# Designing a minibinder against a Rhodopirellula-family isomerase from Rubripirellula

The starting design is a 94-residue minibinder that lays a β-sheet against helices and a loop of its target, 1-(5-phosphoribosyl)-5-[(5-phosphoribosylamino)methylideneamino] imidazole-4-carboxamide isomerase from Rubripirellula. Every structure and every effect on binding described here comes from computation, not experiment.

Starting design: MRRSKEIEIDEPIPEEDLKEIALEVFREFLREEGIRRFSELRNDSVVFKSEDGRTYQLVFLPGADRKLIMYAFRDGKSRRIDVSDLDLDEFLRE

Target: MIDKIIGVLDVLDSCAVHAIAGDRRNYQPMPWCNGSPTELVDHYHRLGVNRTYVADLDAILHGQVQTQTLIDVCNRKPHEEILLDVGWKGDCPHQLQAVNDVLHNTNASVGFIAATESASGIAAVGQLADVVGASRVFLSLDFRDGNLVGDGTSESRWIEAAMEFALGGIIVLDVAQVGTGRGPITAVRCQRLADRCRGQRIYSGGGIRSLDDVETLVRAGCHGCLVGTMLHENRFRENNDLPG

Computed backbone of the complex, before any changes:
Amino acid sequence: MIDKIIGVLDVLDSCAVHAIAGDRRNYQPMPWCNGSPTELVDHYHRLGVNRTYVADLDAILHGQVQTQTLIDVCNRKPHEEILLDVGWKGDCPHQLQAVNDVLHNTNASVGFIAATESASGIAAVGQLADVVGASRVFLSLDFRDGNLVGDGTSESRWIEAAMEFALGGIIVLDVAQVGTGRGPITAVRCQRLADRCRGQRIYSGGGIRSLDDVETLVRAGCHGCLVGTMLHENRFRENNDLPG
Amino acid sequence: MRRSKEIEIDEPIPEEDLKEIALEVFREFLREEGIRRFSELRNDSVVFKSEDGRTYQLVFLPGADRKLIMYAFRDGKSRRIDVSDLDLDEFLRE
């Protein structure tokens, strides 16, 4: 089951951060790793978590890609898989150059997120696929309390485009539930997606409390589960109790 | 790692001719920067203006297997410049 966990890493101003009281506008460095993104990667690897999802909050919130920080994280340890969310919009020279820079300066395991919340439309997904290779692109279907967030394009049209572009996979997230501990509310949606798109790689997450929640998403057809808080709270305390 | 260079162009650039102009801008960029091998090419851009004040940004994205991706930007919109038929070795020797 650990092989199904994708460790989430939020990076702001070159620091590994967490939201204060669940407020995505109020971040502080993680105290136990002194805000070091590469130390958080090391922590995940010690837990056996070799798949990583990096949210570049400077890029997502402020349009400034932390290119060198992303490169450093990608190169810190061998990742089975590492997915980078830079808030890809499309038609943005800075983002085009940044994703190509990361790709050029890292090993072959890197993938990139095209999220419905940030992408200007289906053409923007195609542009990212054009630059980094379609198999490296993951479409993130971002929901808020069950409603798809984006430019008004339907869920079915996004899924159809992902298949037409031959993307690396699809991620199903409800952004209102990330970090809440309410469990894997996306399981039914993941099951429907898996039934519709046999053979498609599907990831999900949000509110993961335990390995039982991870198993629920895997049984629903997910090939990976994005986990942040559970890895920090429980495993951090267990590791601090161990000698060495 | 990114380089940017401004080249002034006297006439408006028709969209149907954009590829021809983009390749001339790219050739001049390579000559001026002294880039003669694909391994020297990095993410770079060239800003050029038409006489009517329109500004374009030509973005070069070198990829694996000596492939080059090129986009031209104007007014927040991009167009892929299809260079799949470009003899890049010949271009770099010039």
């Amino acid at each position: 089951m650990i092989d199904k966990i994708i460790g989430v890493l939020d990076v702001l101003d070159s620091c590994a951060v967490h939201a204060i009281a669940g407020d995505r506008r109020n971040y502080q460095p993680m105290p136990w790793c002194n805000g070091s993104p590469t130390e958080l990667v090391d922590h995940y690897h010690r837990l056996g978590v070799n798949r990583t999802y990096v949210a570049d909050l400077d890029a997502i919130l402020h349009g400034q890609v932390q290119t060198q920080t992303l490169i450093d994280v990608c190169n810190r340890k061998p990742h089975e898989e590492i997915l980078l969310d830079v808030g890809w919009k499309g038609d943005c020279p800075h983002q085009l150059q940044a994703v190509n820079d990361v790709l050029h300066n890292t090993n072959a395991s890197v993938g990139f997120i095209a999220a419905t919340e940030s992408a200007s439309g289906i053409a923007a997904v195609g542009q990212l696929a054009d630059v980094v290779g379609a198999s490296r692109v993951f479409l993130s279907l971002d929901f808020r309390d069950g409603n798809l967030v984006g430019d008004g394009t339907s869920e079915s049209r996004w899924i159809e485009a992902a298949m037409e572009f031959a993307l690396g996979g699809i991620i199903v997230l409800d952004v209102a539930q990330v970090g809440t501990g309410r469990g894997p509310i996306t399981a039914v949606r993941c099951q429907r997606l898996a039934d519709r798109c046999r053979g498609q790689r599907i990831y999900s997450g949000g509110g993961i409390r335990s390995l039982d929640d991870v198993e629920t998403l895997v049984r629903a057809g997910c090939h990976g589960c994005l986990v942040g808080t559970m890895l920090h709270e429980n495993r951090f305390r267990e590791n601090n109790d161990l000698p060495g | 790692m990114r380089r940017s260079k401004e080249i002034e162009i006297d006439e408006p650039i028709p969209e149907e001719d954009l590829k021809e102009i983009a390749l001339e801008v790219f050739r001049e960029f390579l000559r001026e920067e002294g880039i003669r091998r694909f391994s020297e090419l990095r993410n770079d851009s060239v800003v050029f203006k038409s006489e009517d004040g329109r500004t374009y940004q030509l973005v070069f994205l070198p990829g694996a297997d000596r492939k080059l991706i090129m986009y031209a930007f104007r007014d927040g919109k991009s167009r892929r410049i299809d260079v799949s038929d470009l003899d890049l070795d010949e271009f770099l020797r010039e």

The binder's Gln57, Val59, Leu61, Ile69, Tyr71 and Phe73 cover a patch around the target's Pro93, Leu96, Gln97 and Val131. Polar contacts surround them: binder Asn43 hydrogen-bonds to target Gln97, Asn100 and Asp101, binder Ser78 hydrogen-bonds to target Asp91 and Gln127, and binder Arg80 forms a salt bridge with target Asp130.

Each step makes substitutions in the current lead, the best binder so far, and is compared with it.

## Step 1: F73W and K77R

What happens with tryptophan for Phe73 in strand 4 and arginine for Lys77 in strand 5?

The variant ranks far lower and is dropped. Binder Phe73 rests against target Asp91, Cys92, Pro93 and Leu96, while binder Lys77 only grazes that aspartate. With both changed, the binder cannot be placed reliably. The larger ring may not fit, though neither substitution is tested alone.

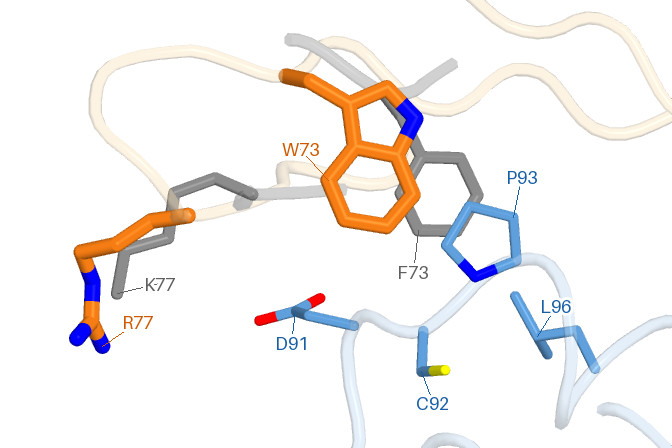
F73W and K77R overlaid on the earlier pose by target Asp91, Cys92, Pro93 and Leu96, with old side chains gray, new ones orange and target residues blue. Here and below, any dashes link polar atoms that lie close in one sampled model; the text follows the consensus of the predictions, so the two can differ.

## Step 2: R2K

Does it matter whether the binder's N-terminal loop carries arginine or lysine at position 2?

The ranking hardly moves, so the starting design remains the current lead. The positive charge is preserved, and neither side chain holds a lasting contact with the target.

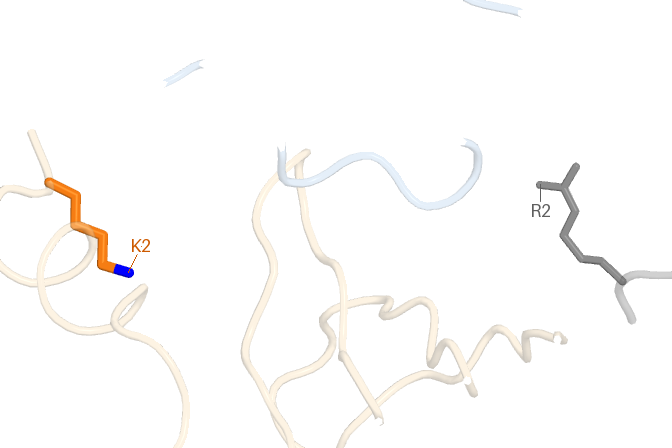
R2K, with the old binder overlaid on the new pose and no target residue near enough to draw.

## Step 3: R66G

What follows when Arg66 in strand 4 is cut back to glycine?

The modelled interface improves greatly, and R66G is carried forward. Neither residue engages the target steadily, so the effect appears indirect. Elsewhere, binder Arg2 gains a salt bridge to target Asp101, and the backbone of binder Pro62 gains a hydrogen bond to target His104, while binder Leu61 and Phe73 lose some packing. Glycine's flexibility may let the binder settle differently.

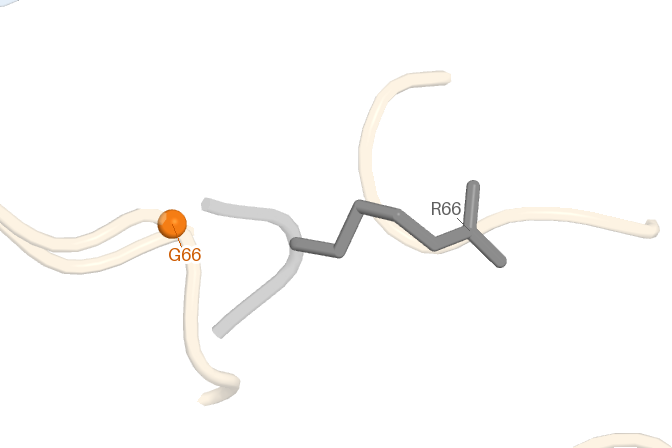
R66G, with no target residue close enough to show.

## Step 4: N43A

How does the design fare with alanine in place of the loop residue Asn43?

It comes out about level, and asparagine stays. Alanine still lies against target Gln97 and Asn100 but gives up the hydrogen bonds to Gln97 and Asp101. Binder Arg2 also loses its salt bridge. Gains elsewhere may compensate, including a backbone hydrogen bond between binder Ala64 and target Val131.

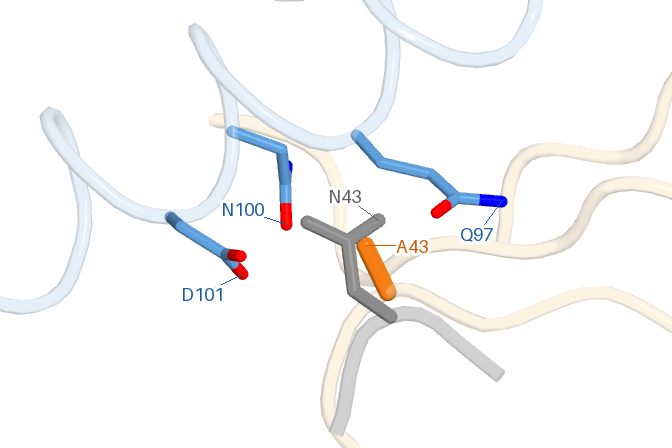
N43A beside target Gln97, Asn100 and Asp101.

## Step 5: I69L

What is the effect of exchanging Ile69 in strand 4 for its isomer, leucine?

The substitution is predicted to impair binding and is not kept. Isoleucine only brushes target Asp130 and Val131. Leucine packs against that valine, but binder Tyr71 loses its hydrogen bond to target Asp130. Moving the side chain's branch point may cost a polar contact worth more than the added packing.

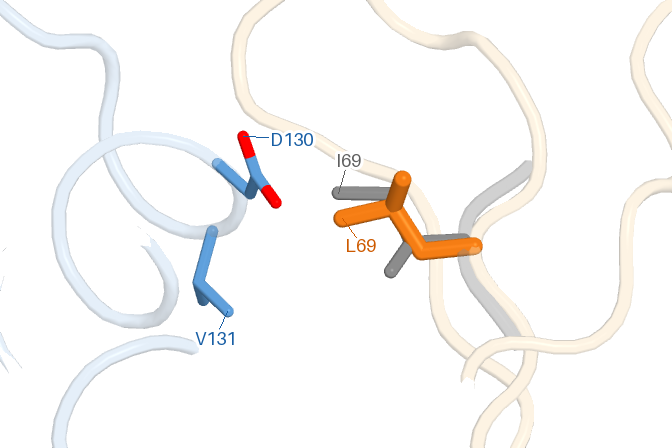
I69L beside target Asp130 and Val131.

## Step 6: R2Y and S78K

What if tyrosine replaces Arg2 near the N-terminus and lysine replaces Ser78 in strand 5?

The pair comes out far behind in the prediction and is discarded. In the current lead, Arg2 bonds with target Gln97 and Asp101, and binder Ser78 with target Asp91 and Gln127. The variant has no dependable placement. Tyrosine cannot form a salt bridge, and lysine may be too long for the serine's site despite the nearby negative charge. Either could be responsible.

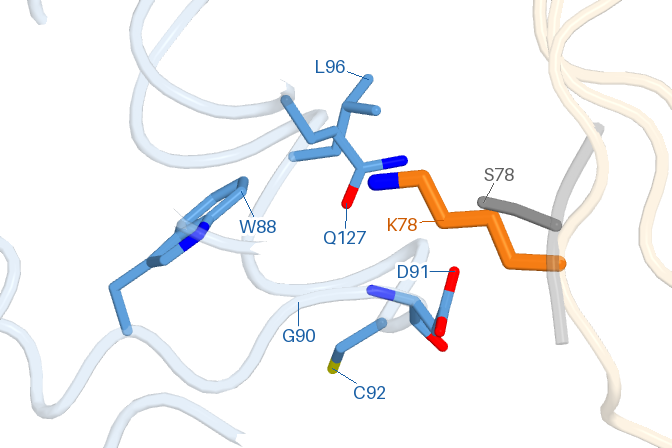
S78K overlaid on the earlier pose among target Trp88, Gly90, Asp91, Cys92, Leu96 and Gln127.

## Step 7: I69Y and Y71N

How does strand 4 respond to gaining a tyrosine at 69 while Tyr71 becomes asparagine?

This design ranks far worse, leaving the current lead in place. Binder Ile69 makes only marginal contact, but binder Tyr71 covers target Leu96 and Gln127 and hydrogen-bonds to Asp130. How the variant sits is uncertain. Asparagine probably lacks the reach to do both jobs, although crowding by the new ring is also possible.

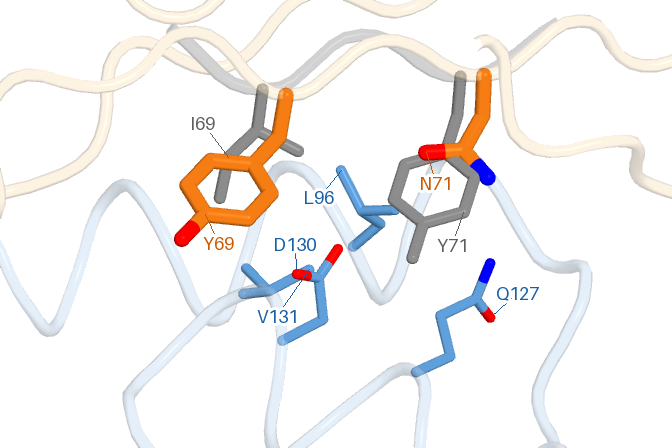
I69Y and Y71N overlaid on the earlier pose by target Leu96, Gln127, Asp130 and Val131.

## Step 8: P62R

What does arginine do in place of Pro62 in strand 3?

Predicted binding is essentially unchanged, and proline is retained. Both residues hydrogen-bond to target Asn100 and His104 through the binder's backbone, which may explain why such different side chains serve. Proline's packing on that histidine disappears, as does a backbone bond to it from binder Gly63, at no evident cost.

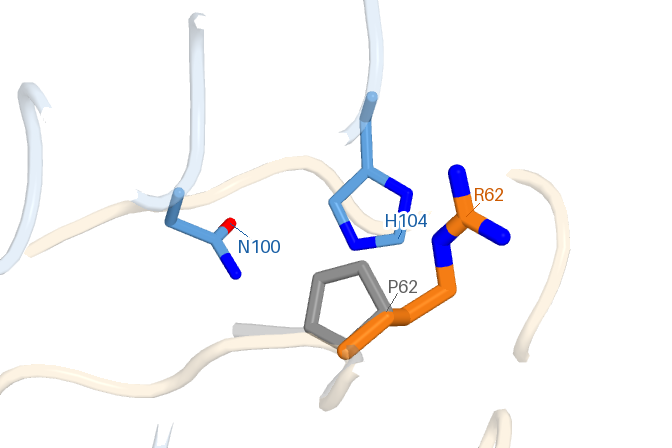
P62R beside target Asn100 and His104.

## Step 9: R2K and D44L

What comes of combining lysine at loop position 2 with leucine for Asp44 in strand 2?

The combination ranks higher and becomes the current lead. Lysine gives up the arginine's contacts with target Gln97 and Asp101, but binder Arg3 takes over the salt bridge. Binder Leu44, like the aspartate before it, only skims target Gln97. Among other shifts, binder Phe73 regains target Leu96.

R2K alone is neutral in step 2, but that design lacks R66G, so the gain cannot safely be assigned to D44L.

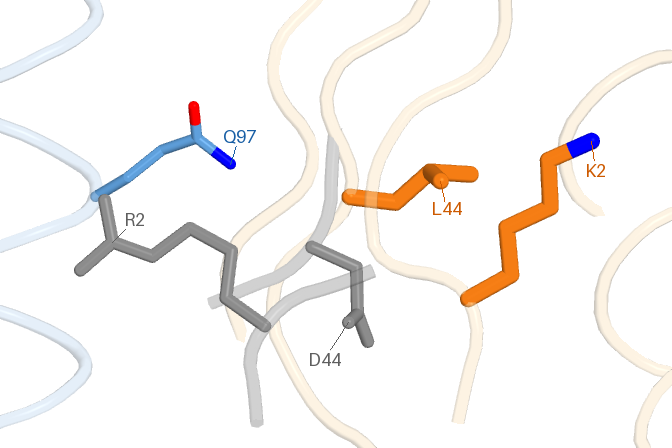
R2K and D44L with target Gln97, the old binder overlaid on the new pose.

## Step 10: P62Q and Y71K

Where does the design rank with glutamine for Pro62 in strand 3 and lysine for Tyr71 in strand 4?

It ranks far lower, and both substitutions are rejected. No trustworthy arrangement replaces the one in which the proline meets target Asn100 and His104 and the tyrosine meets target Leu96, Gln127 and Asp130. Because position 62 tolerates arginine, losing the aromatic ring is the likelier cause, though this is unproven.

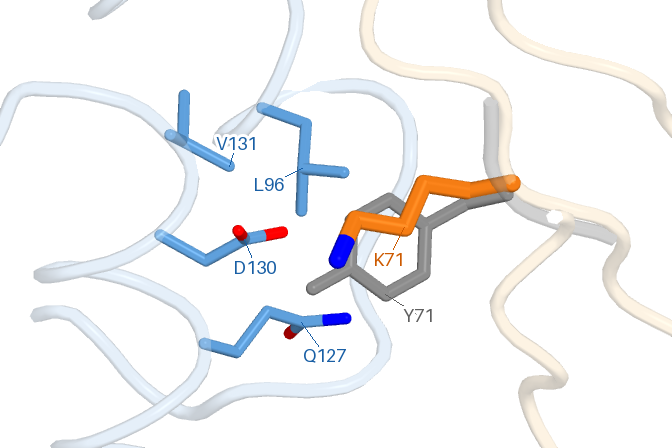
Y71K overlaid on the earlier pose by target Leu96, Gln127, Asp130 and Val131.

## Step 11: E40D

What results from shortening the loop residue Glu40 to aspartate?

The two designs rank about equally, so glutamate stays. Both side chains are acidic and neither keeps contact with the target, which is consistent with a neutral result.

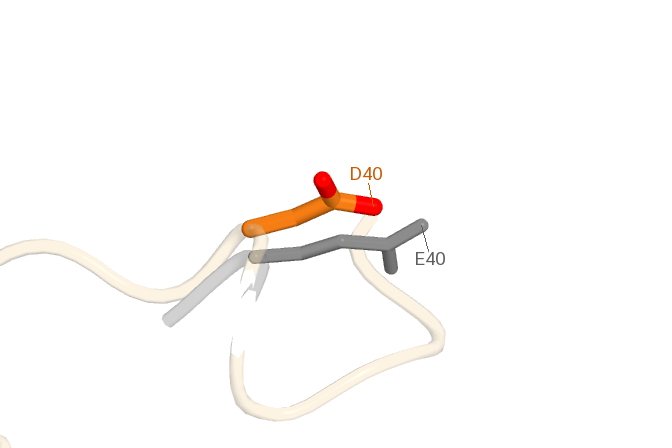
E40D, with no target residue within drawing range.

## Step 12: L41M and L58F

What happens when Leu41 in a loop becomes methionine and Leu58 in strand 3 becomes phenylalanine?

The variant comes out ahead in the prediction, and both substitutions join the current lead. Neither position touches the target consistently, before or after. The gains appear at the binder's N-terminus: its Met1 packs against target Asn105, its Lys2 backbone hydrogen-bonds to the same residue, and its Arg3 reaches target Thr67. Repacking within the binder may reposition this segment, but the two contributions cannot be separated.

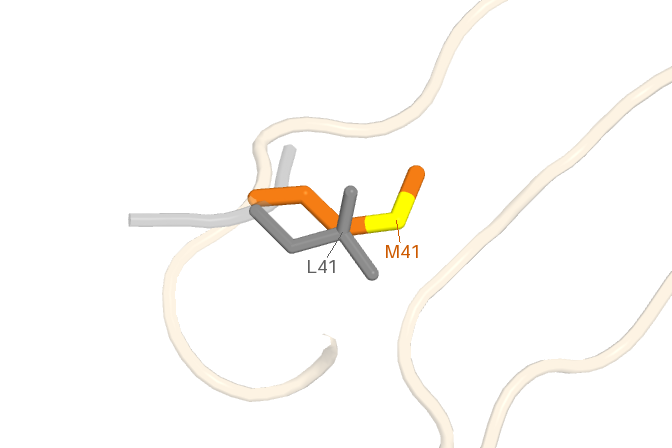
L41M, with no target residue near enough to appear.

## Step 13: A64Q and K77Y

How do glutamine for the loop residue Ala64 and tyrosine for Lys77 in strand 5 affect the design?

The modelled interface deteriorates sharply, and neither is kept. Glutamine preserves alanine's contact with target Val132, adding packing on Leu103 and a hydrogen bond to His104. Tyrosine, like lysine, scarcely reaches target Asp91. These local contacts do not explain the drop. It may reflect losses farther away, where binder Asn43 loses contacts with target Gln97 and binder Arg3 leaves target Ile71.

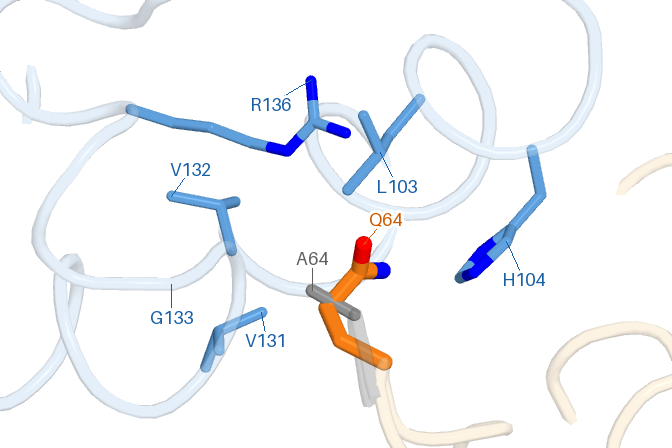
A64Q among target Leu103, His104, Val131, Val132, Gly133 and Arg136.

## Step 14: R80Q

What if neutral glutamine replaces Arg80 in strand 5?

This is predicted to impair binding severely, so arginine stays. Arginine lies against target Asp130 and pairs with its charge, whereas the shorter glutamine hardly reaches it. Binder Asn43 also loses hydrogen bonds to target Gln97 and Asp101. A new backbone bond from binder Ala64 to target Asp130 apparently cannot make up for these losses.

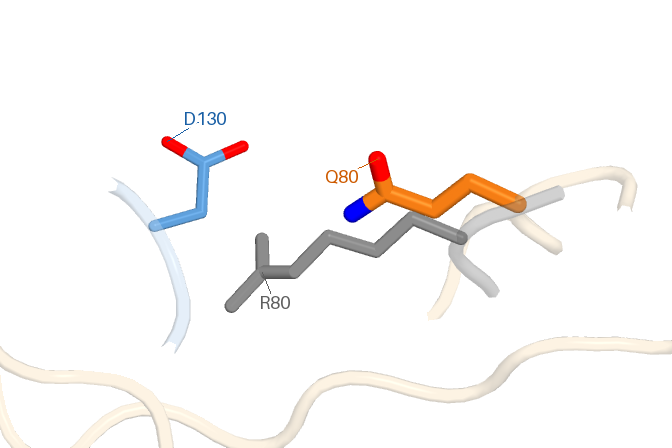
R80Q beside target Asp130.

## Step 15: K77L

How does leucine compare with Lys77 in strand 5?

Leucine ranks far worse and is not adopted. The lysine's faint contact with target Asp91 vanishes, which seems too little to explain the result, although binder Asn43 and Arg3 again lose contacts. A positive charge near that aspartate may help orient the binder. If so, K77Y could have contributed in step 13, while step 1, which keeps the charge, would need another cause, such as F73W.

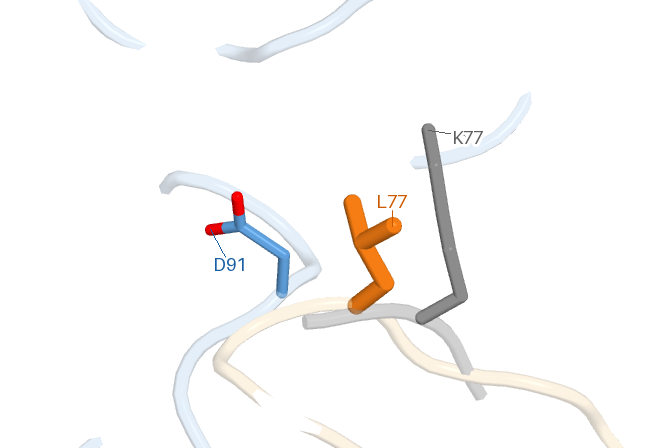
K77L near target Asp91.

## Step 16: L61N and L86V

What follows from placing asparagine at Leu61 in strand 3 and valine at the loop residue Leu86?

The design falls far behind in the prediction, and the current lead stands. Binder Leu61 packs against target Leu96 and Asn100, whereas binder Leu86 has no stable contact there or elsewhere on the target. The variant's position is unresolved. A polar amide probably suits the target's leucine poorly, but an effect of L86V on the fold cannot be excluded.

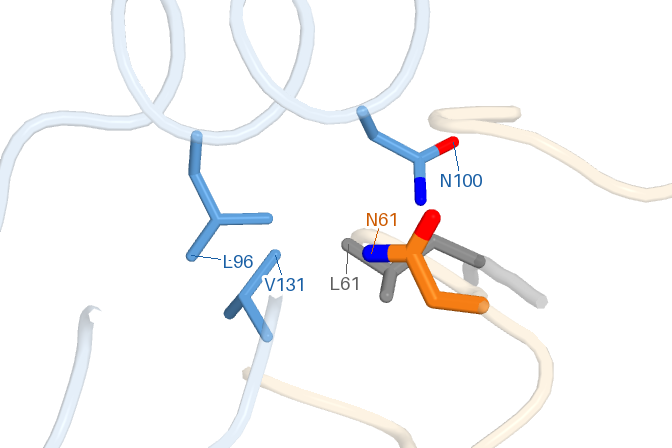
L61N overlaid on the earlier pose by target Leu96, Asn100 and Val131.

## Step 17: I69H and S78A

What is the outcome with histidine for Ile69 in strand 4 and alanine for Ser78 in strand 5?

The pair ranks much lower and is set aside. Histidine rests on target Asp130 as isoleucine does. Alanine, which has no hydroxyl, loses the serine's hydrogen bonds to target Asp91 and Gln127, and binder Arg3 loses packing too. The missing bonds are a plausible cause, though I69H may contribute.

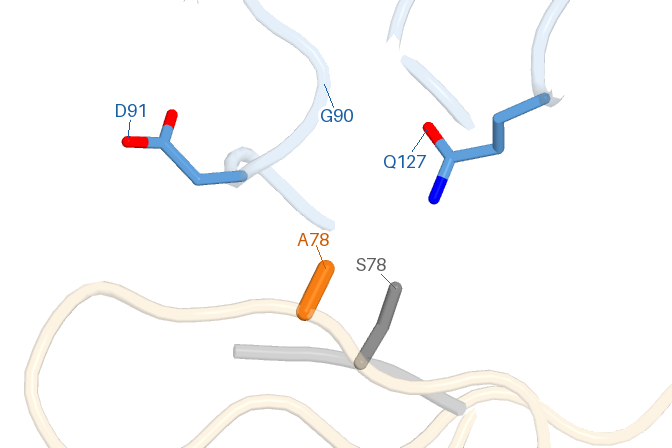
S78A beside target Gly90, Asp91 and Gln127.

## The resulting design

The best design overall comes from step 12 and carries R2K, L41M, D44L, L58F and R66G. It ranks far higher than the starting design, and its interface is predicted with confidence.

Final design: MKRSKEIEIDEPIPEEDLKEIALEVFREFLREEGIRRFSEMRNLSVVFKSEDGRTYQFVFLPGADGKLIMYAFRDGKSRRIDVSDLDLDEFLRE

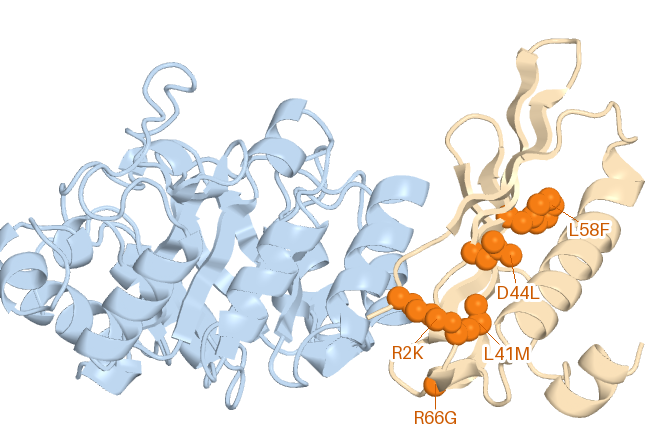
The whole final complex, with the target pale blue, the binder pale orange and side chains that differ from the start as orange spheres.

## What this target wants from a binder

The predictions favor hydrophobic and aromatic cover around target Pro93 and Leu96, supplied by binder Leu61, Tyr71 and Phe73. Variants with polar replacements at 61 or 71, or tryptophan at 73, all rank far lower, although each carries a second substitution. At binder position 69, isoleucine is preferred to leucine.

Around this patch, the predictions favor partners for the target's aspartates. Target Asp130 calls for a long, positive side chain such as binder Arg80. Target Asp91 suits a small hydrogen-bonding residue such as binder Ser78, with the binder's Lys77 nearby. Glutamine at 80 and leucine at 77 should be avoided, since each alone greatly weakens predicted binding. Target Asp101 is met by binder Arg3, Ser4 and Asn43, though the asparagine can become alanine with little change. Binder position 62 bonds through its backbone and accepts proline or arginine.

The retained substitutions all leave side chains with little or no direct contact with the target. The predictions therefore favor preserving the central packing and charge pairs while varying supporting positions that may affect how the binder's sheet and N-terminus settle against the target.